# Designing a nanobody against type II secretion protein M

The target, type II secretion system protein M subtype b from Desulfosoma caldarium: MGVWGRRTRRWTAIAVLATGLWVVWYMVQCAPKMEAASSAEASVNLQKTKQDKLRRQIAKIREDLSHQGQLAEELGRVEQLLLEAKSLDDAASKMQQRLQESFEKAGLQVQAYNVLNPTAWEEIPMAQVEFRLSANPSALAELLKVLEEDEKLIRVESLSVVYRPAKDFPLFVTLRVGTLFVDTTSLKTVLNQASQN

The starting nanobody: QVQLVESGGGSAQPGGSLRLSCAVSGSGIIIDALGWFRQAPGKQRELVARIRKVGGTKNYADSVKGRFTISRDNGWNTVYLQSNSLKPEDSAVYYCNVEARDEDSRWYYFYWGQGTQVTVSS

This is the structural model for those sequences.
Amino acid sequence: MGVWGRRTRRWTAIAVLATGLWVVWYMVQCAPKMEAASSAEASVNLQKTKQDKLRRQIAKIREDLSHQGQLAEELGRVEQLLLEAKSLDDAASKMQQRLQESFEKAGLQVQAYNVLNPTAWEEIPMAQVEFRLSANPSALAELLKVLEEDEKLIRVESLSVVYRPAKDFPLFVTLRVGTLFVDTTSLKTVLNQASQN
Amino acid sequence: QVQLVESGGGSAQPGGSLRLSCAVSGSGIIIDALGWFRQAPGKQRELVARIRKVGGTKNYADSVKGRFTISRDNGWNTVYLQSNSLKPEDSAVYYCNVEARDEDSRWYYFYWGQGTQVTVSS
Repeated sequence: MGVWGRRTRRWTAIAVLATGLWVVWYMVQCAPKMEAASSAEASVNLQKTKQDKLRRQIAKIREDLSHQGQLAEELGRVEQLLLEAKSLDDAASKMQQRLQESFEKAGLQVQAYNVLNPTAWEEIPMAQVEFRLSANPSALAELLKVLEEDEKLIRVESLSVVYRPAKDFPLFVTLRVGTLFVDTTSLKTVLNQASQN
Repeated sequence: QVQLVESGGGSAQPGGSLRLSCAVSGSGIIIDALGWFRQAPGKQRELVARIRKVGGTKNYADSVKGRFTISRDNGWNTVYLQSNSLKPEDSAVYYCNVEARDEDSRWYYFYWGQGTQVTVSS
């Protein structure tokens, strides 16, 4: 380990002194100026970071406001499709009466109906009614037309058609239907708030 | 179990009157509505008049408003159709209809009479 001969020690001592003088000169002359520039750059970067955070917050608020406007428009369309009802039982009764009248006009014979226990569709309450109908083939075609063309949202849960030999009404139809219940007072309140914004 | 006996059909002259009656019998049921339908040859069966127990509401077809009157007895065992100012287009088989539920069921049933012929001469 004697790589450091007496001759190399002289050269290392000169290099250490030169380096030391340069380091002292650098610390006295350049370091304060570099520190001030670095501090200014850090301050500018911090302000840019704060500005970027604010821009992201503003963009999120704009997205939320746009989504509220789109939601209000969609709720207005949904309100037009809903039966106006005060309760699940009222929704079932209104659906039953509406469809019974349509079926009678279409030439179906209504044999029976049952108001079923409510269910849910996507966590929204749904009133249910089951009809037992007698039909001929032309009346069955009108039934399908009535269900397709109804302006109100009435979901067909099941449809069963059984042929039974008979003179006038050979088709026995079992039809289960549902309609969503949404409190129309709460819906109107939400729509009014959205339209004011 | 539910029996419907229709009466009062027959022939009339234009401008004449007929009174149709329907007697309803059965046990273990609750009557919710009484009504009359009619069917002319080659036509669909149509509602003529209905009276509902709840609210006492009377509904008439547009073609018979002001000429026909539906009524019932106090016990809801008989329904009547007073048919005035009869026209040839009123000629049809008239059917009594009853909407009823079982006391112990959520089911609402519709019961039909055999029909009575009404003929208005032209």

The site spans a helical face of the target, bearing the acidic D89, E101 and E104, and a neighbouring strand that includes Q109 to V115. At the start, the binder's third complementarity-determining region (CDR3) pairs with that strand through the backbones of Y108 and F110, while binder W107 lies against it. Binder F37 and R50 meet target E104. Numbering is sequential along each chain and follows no antibody scheme.

All structures and binding changes here are computational predictions, not experimental observations. Each trial mutates the incumbent, the best design so far, and is compared with it.

## CDR3 and the target strand

Q: What does Y108→P do in CDR3?

A: It is predicted to impair binding severely. Binder Y108 rests against target Y113, and their backbones share a hydrogen bond. Proline lacks an amide hydrogen and restricts the backbone, so it probably disrupts this pairing, though the variant cannot be placed reliably on the target.

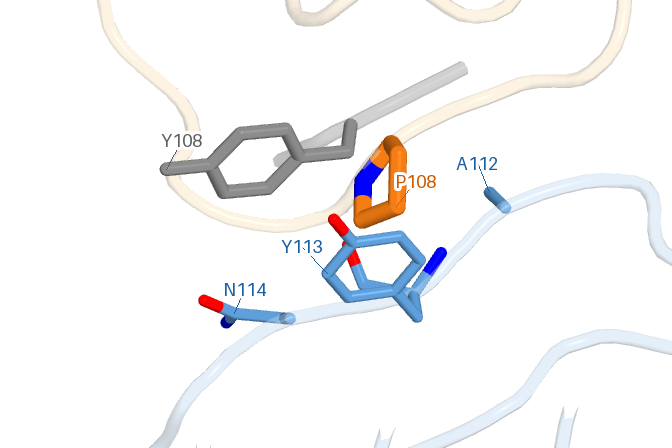
Y108→P overlaid on the earlier pose near target A112, Y113 and N114, with the old side chain gray, the new one orange and target residues blue. These views use one predicted model apiece and draw its polar contacts as dashes; some don't hold up in repeat predictions, and the text doesn't count them.

Q: How does the neighbouring mutation Y109→W fare?

A: It is predicted to be tolerated, and the incumbent stays. Either ring leans on target A112, so the larger one appears to add nothing useful.

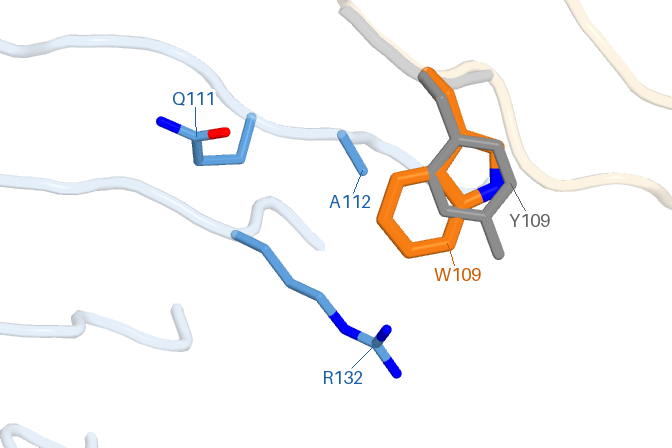
Y109→W beside target Q111, A112 and R132.

Q: What follows from Y108→K?

A: The result is a predicted loss. Lysine preserves the backbone pairing and packing with target Y113 and even adds a hydrogen bond to it. The contacts do not explain the loss, though a flexible chain may cover this spot less well than a ring.

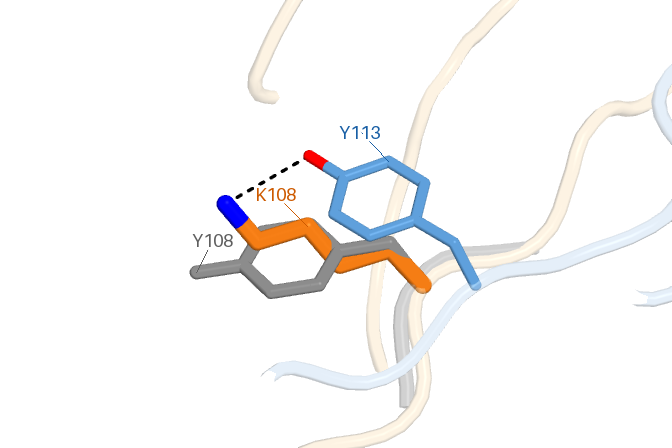
Y108→K next to target Y113.

Q: Does R106→K, earlier in CDR3, make a difference?

A: Predicted binding is essentially unchanged, and arginine stays. Lysine keeps the hydrogen bond to target N117 but loses the one to the backbone of target V115, which therefore seems dispensable.

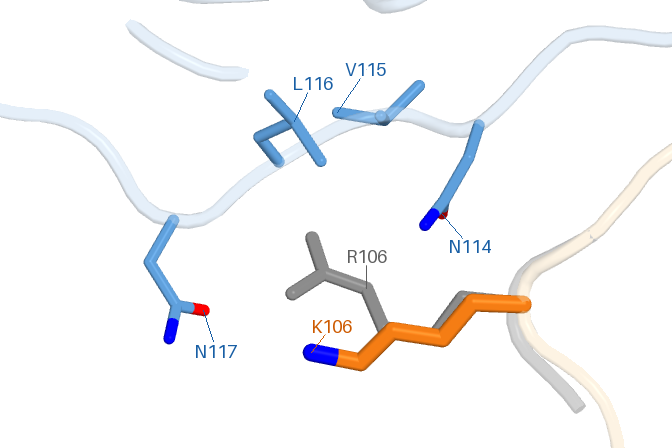
R106→K alongside target N114 through N117.

Q: What happens with F110→N in CDR3?

A: It is predicted to improve binding and enters the incumbent. Phenylalanine lies across target Q100 and V110 through Y113. Asparagine gives up that packing, keeps the backbone pairing with target Q111 and hydrogen-bonds to the backbone of target V110.

Elsewhere, binder D32 and N59 gain hydrogen bonds to target Y113 and E101, respectively, and binder R52 settles against target Q97. The smaller side chain may let the other loops approach more closely.

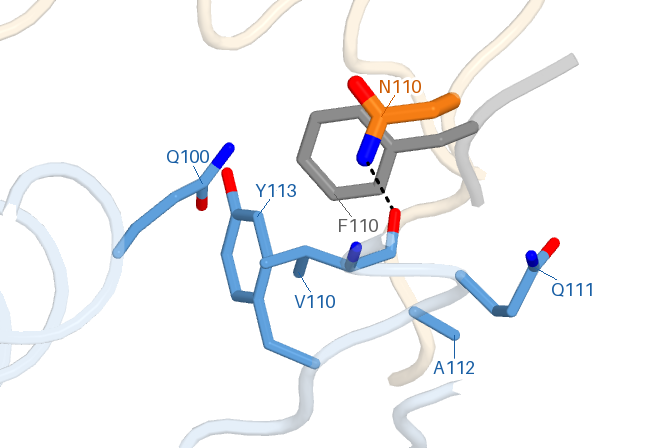
F110→N among target Q100, V110, Q111, A112 and Y113.

## CDR3 and its neighbouring loops

Q: What comes of N59→H + E99→I + Y109→N + N110→R, across CDR2 and CDR3?

A: The combination brings a large predicted loss. Binder R110 adds a salt bridge to target E104, but the other new residues only graze the surface. Binder position 59 loses its hydrogen bond to target E101, position 99 those to target Q100 and Y113, and position 109 its bond to target R132. These losses plausibly outweigh the bridge, although no single mutation can be blamed.

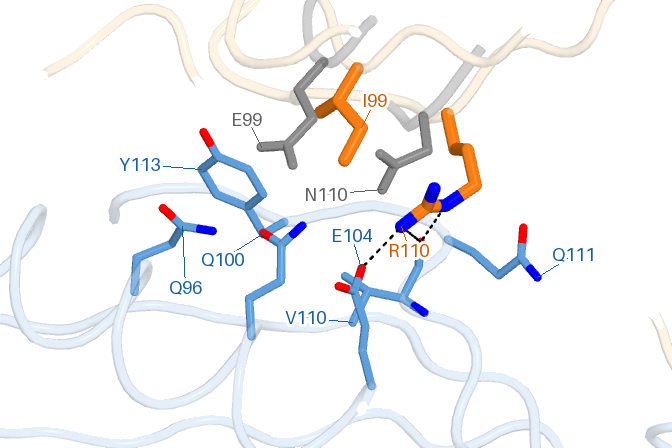
N110→R and E99→I with target Q100, E104, V110, Q111 and Y113.

Q: And D32→Y + E99→H + Y108→H + Y109→W, across CDR1 and CDR3?

A: This set is predicted to impair binding. Both histidines hydrogen-bond to target Y113, but binder Y32 loses aspartate's bond to it, and binder H99 and W109 lack the earlier bonds to target Q100 and R132, respectively. The contacts of binder R52 and N59 with the helix also vanish, suggesting that the closer fit gained earlier is undone.

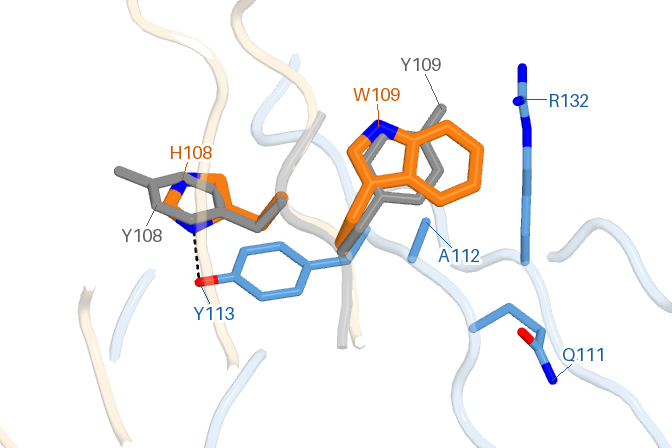
Y108→H and Y109→W near target Q111, A112, Y113 and R132.

## The helical face and its border with the strand

Q: What is the effect of V54→K in CDR2?

A: It is predicted to be advantageous and is carried forward. Valine only brushes target Q97, whereas lysine forms a salt bridge with target D89. Its length and positive charge appear to suit this acidic end of the site.

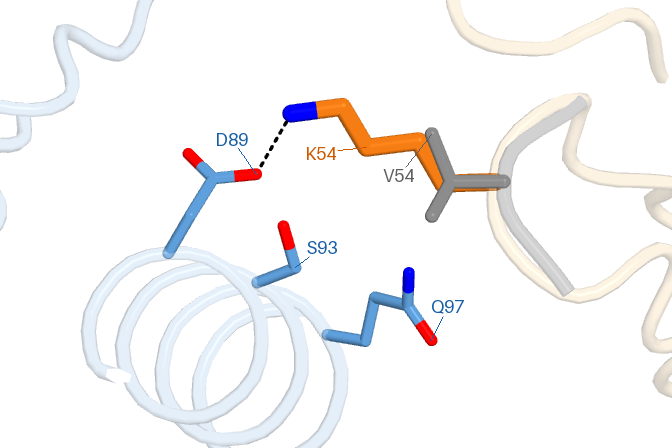
V54→K with target D89, S93 and Q97.

Q: How does the design respond to E99→Q in CDR3?

A: The mutation is predicted to be neutral and is not kept. Glutamine removes a negative charge near target E104 and retains the hydrogen bond to target Q100, but loses the one to target Y113. The effects may cancel.

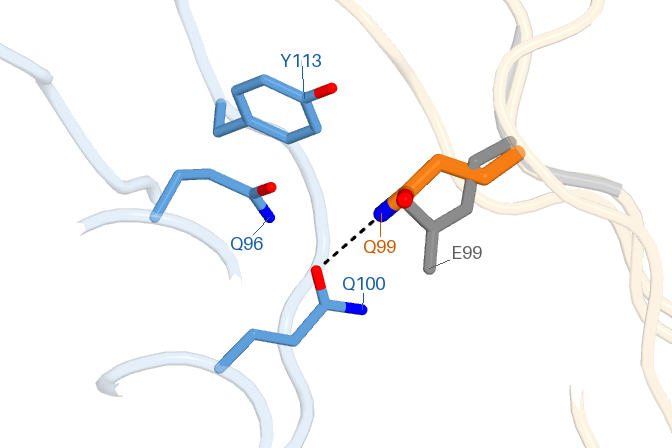
E99→Q near target Q96, Q100 and Y113.

Q: What about R50→H in CDR2?

A: It is predicted to be highly damaging. Binder R50 forms a salt bridge with target E104, which the shorter, mostly uncharged histidine is unlikely to reproduce. This remains an inference, since the variant's position on the target is uncertain.

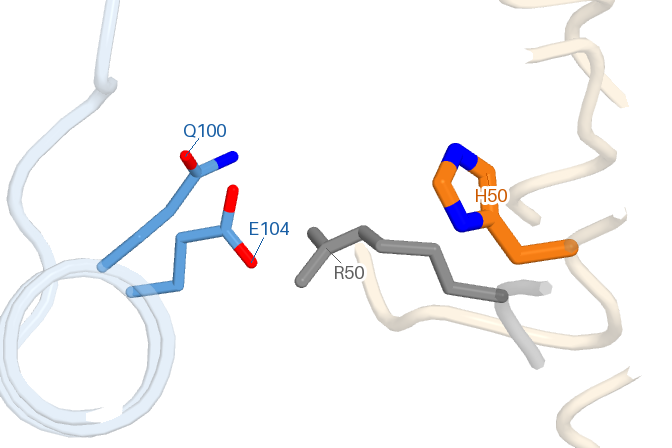
R50→H beside target Q100 and E104.

Q: What does Y109→E do in CDR3?

A: It is predicted to be tolerated, leaving the incumbent in place. Tyrosine's packing against target A112 and hydrogen bond to target R132 give way to faint contact with target Q111 and A112. Despite the opposite charges, no salt bridge to target R132 appears.

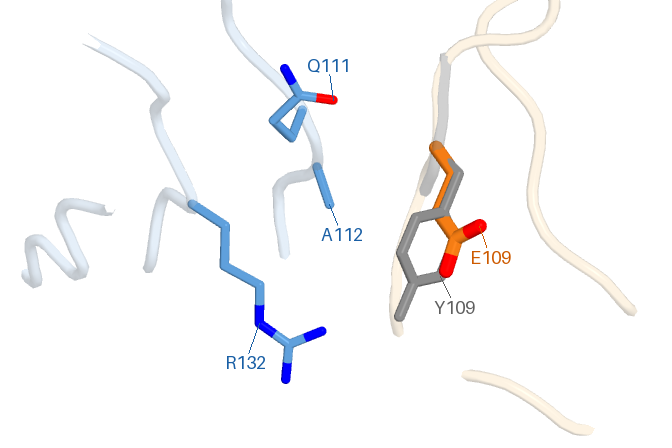
Y109→E with target Q111, A112 and R132.

Q: How does R52→Y + G55→D + T57→K + E99→Q, mostly in CDR2, fare?

A: It gives a predicted gain and becomes the incumbent. Binder Y52 keeps arginine's packing against target Q97 and adds a hydrogen bond to target E101. Binder K57 forms a salt bridge with that glutamate, where threonine merely skimmed target Q97. Binder D55 makes little contact, while binder Q99 sheds its charge and this time keeps its bonds to both target Q100 and Y113.

Nearby, binder R50 now rests against target Q100, and binder K54 engages target S93 and the backbone of target D89. Binder Y109 loses its bond to target R132, and binder N110 its pairing with target Q111. Better complementarity around target E101 is a plausible cause of the gain, but no trial isolates it.

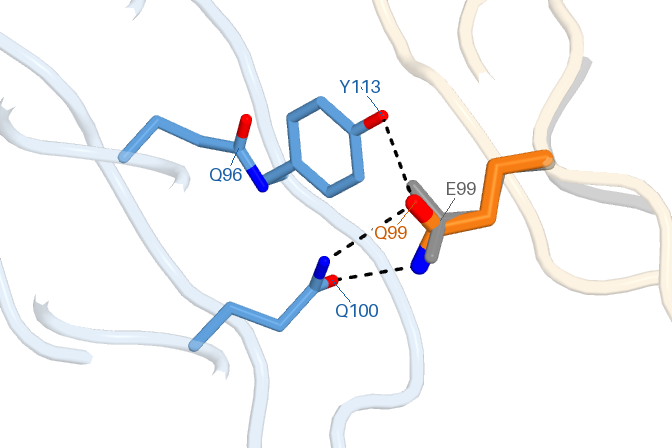
The E99→Q mutation of this set, with target Q96, Q100 and Y113.

## Across the strand and the helix

Q: What results from K54→R + Y108→Q + Y109→F + N110→S?

A: Binding is predicted to be greatly impaired. The set replaces binder K54 at the helix along with the binder residues touching target Y113, A112 and V110. Disturbing both regions may be too much, but with no dependable model of the complex, the cause is unresolved.

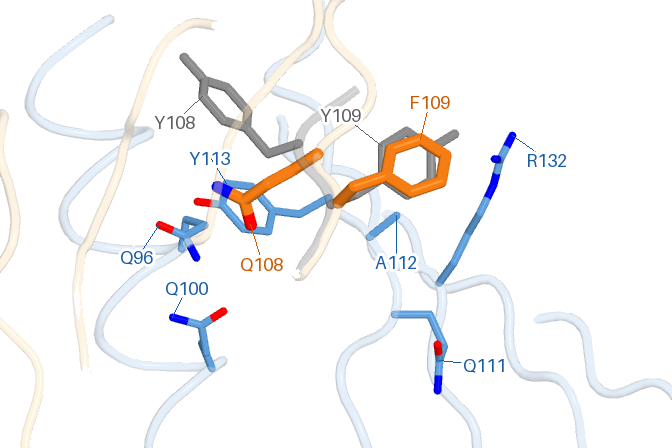
Y109→F and Y108→Q overlaid on the earlier pose, near target Q111, A112, Y113 and R132.

Q: How does Y109→E behave in the current incumbent?

A: Again there is no clear predicted gain or loss, and tyrosine stays. Glutamate trades packing against target A112 for a glancing touch, suggesting that this side chain contributes little.

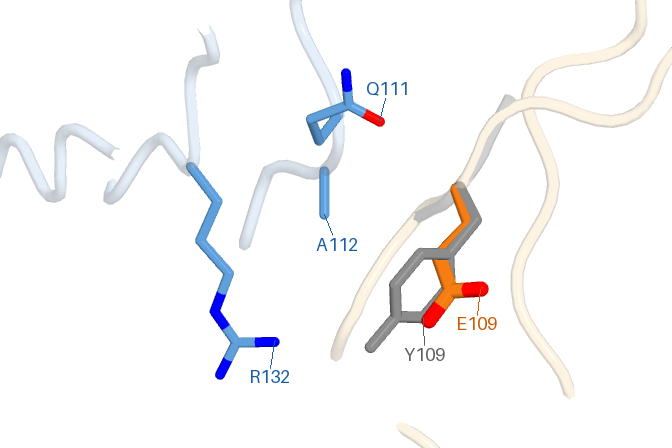
Y109→E next to target Q111, A112 and R132.

Q: What happens with Y52→I + D55→I + N59→D + Y109→F?

A: The set is predicted to be very damaging. Binder I52 and F109 still touch target Q97 and A112, respectively, and binder I55 reaches target K94. However, binder positions 52 and 59 lose their hydrogen bonds to target E101, and binder K54 loses its bonds to target D89 and S93. Binder D59 makes no lasting contact, perhaps repelled by target E101, though its share of the loss is unknown.

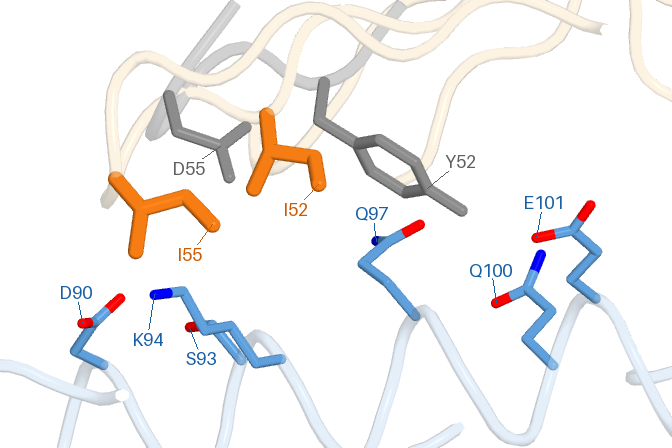
Y52→I and D55→I facing target S93, K94, Q97 and E101.

## CDR1 and the CDR2 turn

Q: What does D32→N change in CDR1?

A: It is predicted to be tolerated, and aspartate stays. Asparagine keeps the hydrogen bond to target Y113, packs against it and adds a bond to target Q96. Possibly offsetting this, binder Q99 and R106 lose their bonds to target Y113 and N117, respectively.

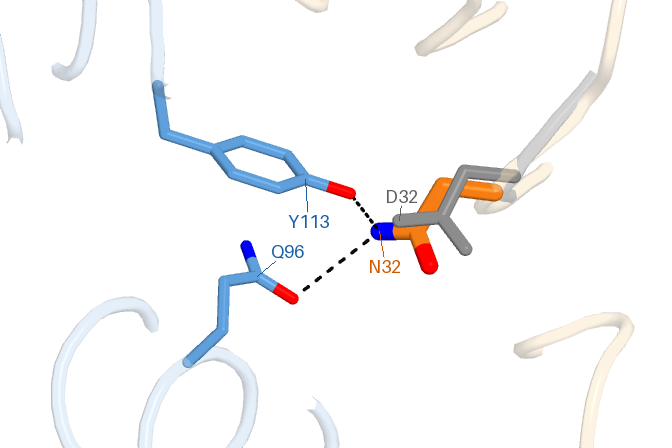
D32→N beside target Q96 and Y113.

Q: What follows from the reversion D55→G in CDR2?

A: Predicted binding holds level, so the incumbent stands. Aspartate's light touch on target Q97 disappears. Binder K54 exchanges its hydrogen bonds to target D89 and S93 for one from its own backbone to target Q97, suggesting that the turn has comparable alternative arrangements.

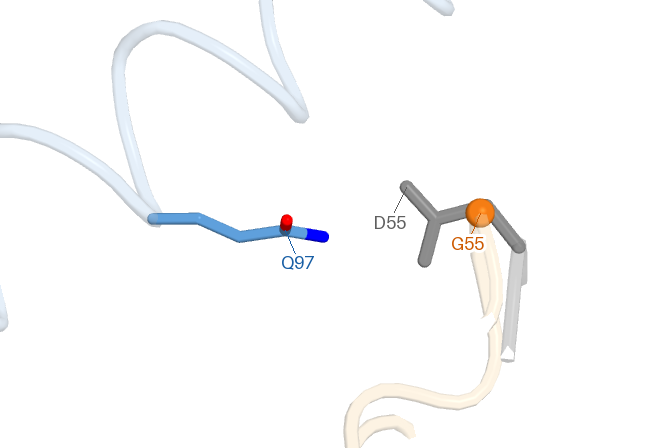
D55→G near target Q97.

Q: And D55→N at the same position?

A: This too is predicted to be neutral and is not adopted. Asparagine turns a marginal contact with target Q97 into a hydrogen bond, while binder K54 loses its bond to target D89 and its packing against target S93. The trade appears even.

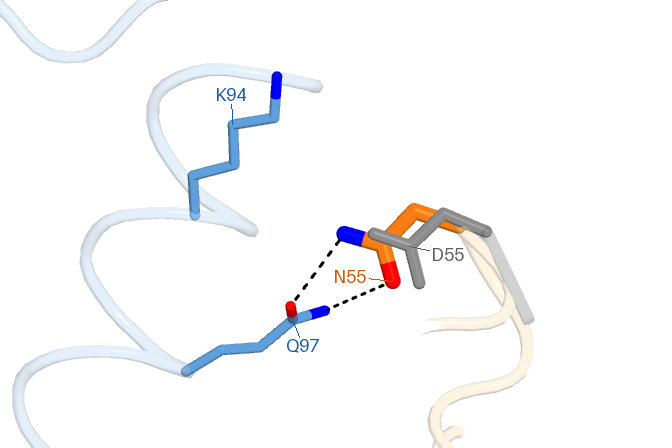
D55→N with target K94 and Q97.

## The whole interface

The best design overall: QVQLVESGGGSAQPGGSLRLSCAVSGSGIIIDALGWFRQAPGKQRELVARIYKKDGKKNYADSVKGRFTISRDNGWNTVYLQSNSLKPEDSAVYYCNVQARDEDSRWYYNYWGQGTQVTVSS

It carries R52→Y + V54→K + G55→D + T57→K + E99→Q + F110→N. Together these give a large predicted gain over the start, with a confidently modelled interface.

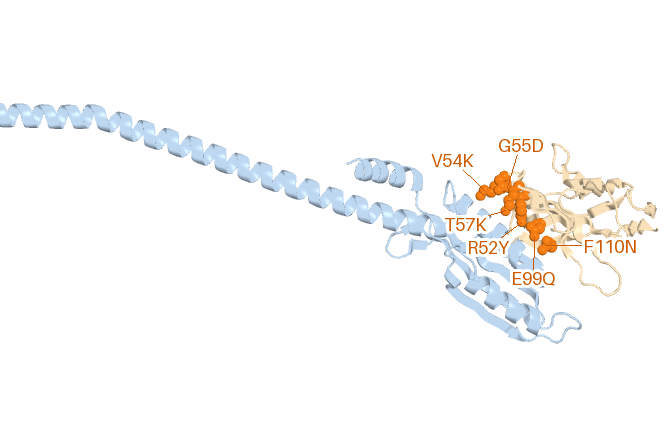
The final complex, with the target pale blue, the binder pale orange and side chains that differ from the start as orange spheres.

At the target's acidic helical face, the predictions favor long positive side chains and hydrogen-bond donors. Binder R50, alongside F37, meets target E104; binder Y52, K57 and N59 surround target E101; and binder K54 reaches target D89 and S93.

Along the strand, they favor binder Y108 pairing with target Y113 and a small polar asparagine at binder position 110. Polar residues at binder positions 32 and 99 also bond to target Y113. Binder W107 packs broadly, though no trial tests it. Binder positions 55 and 109 are permissive, and 106 accepts lysine.

The predictions argue against proline or lysine at binder position 108, histidine at 50, and combinations that strip hydrogen bonds from target E101. They favor a new contact only when it outweighs what is lost elsewhere in the interface.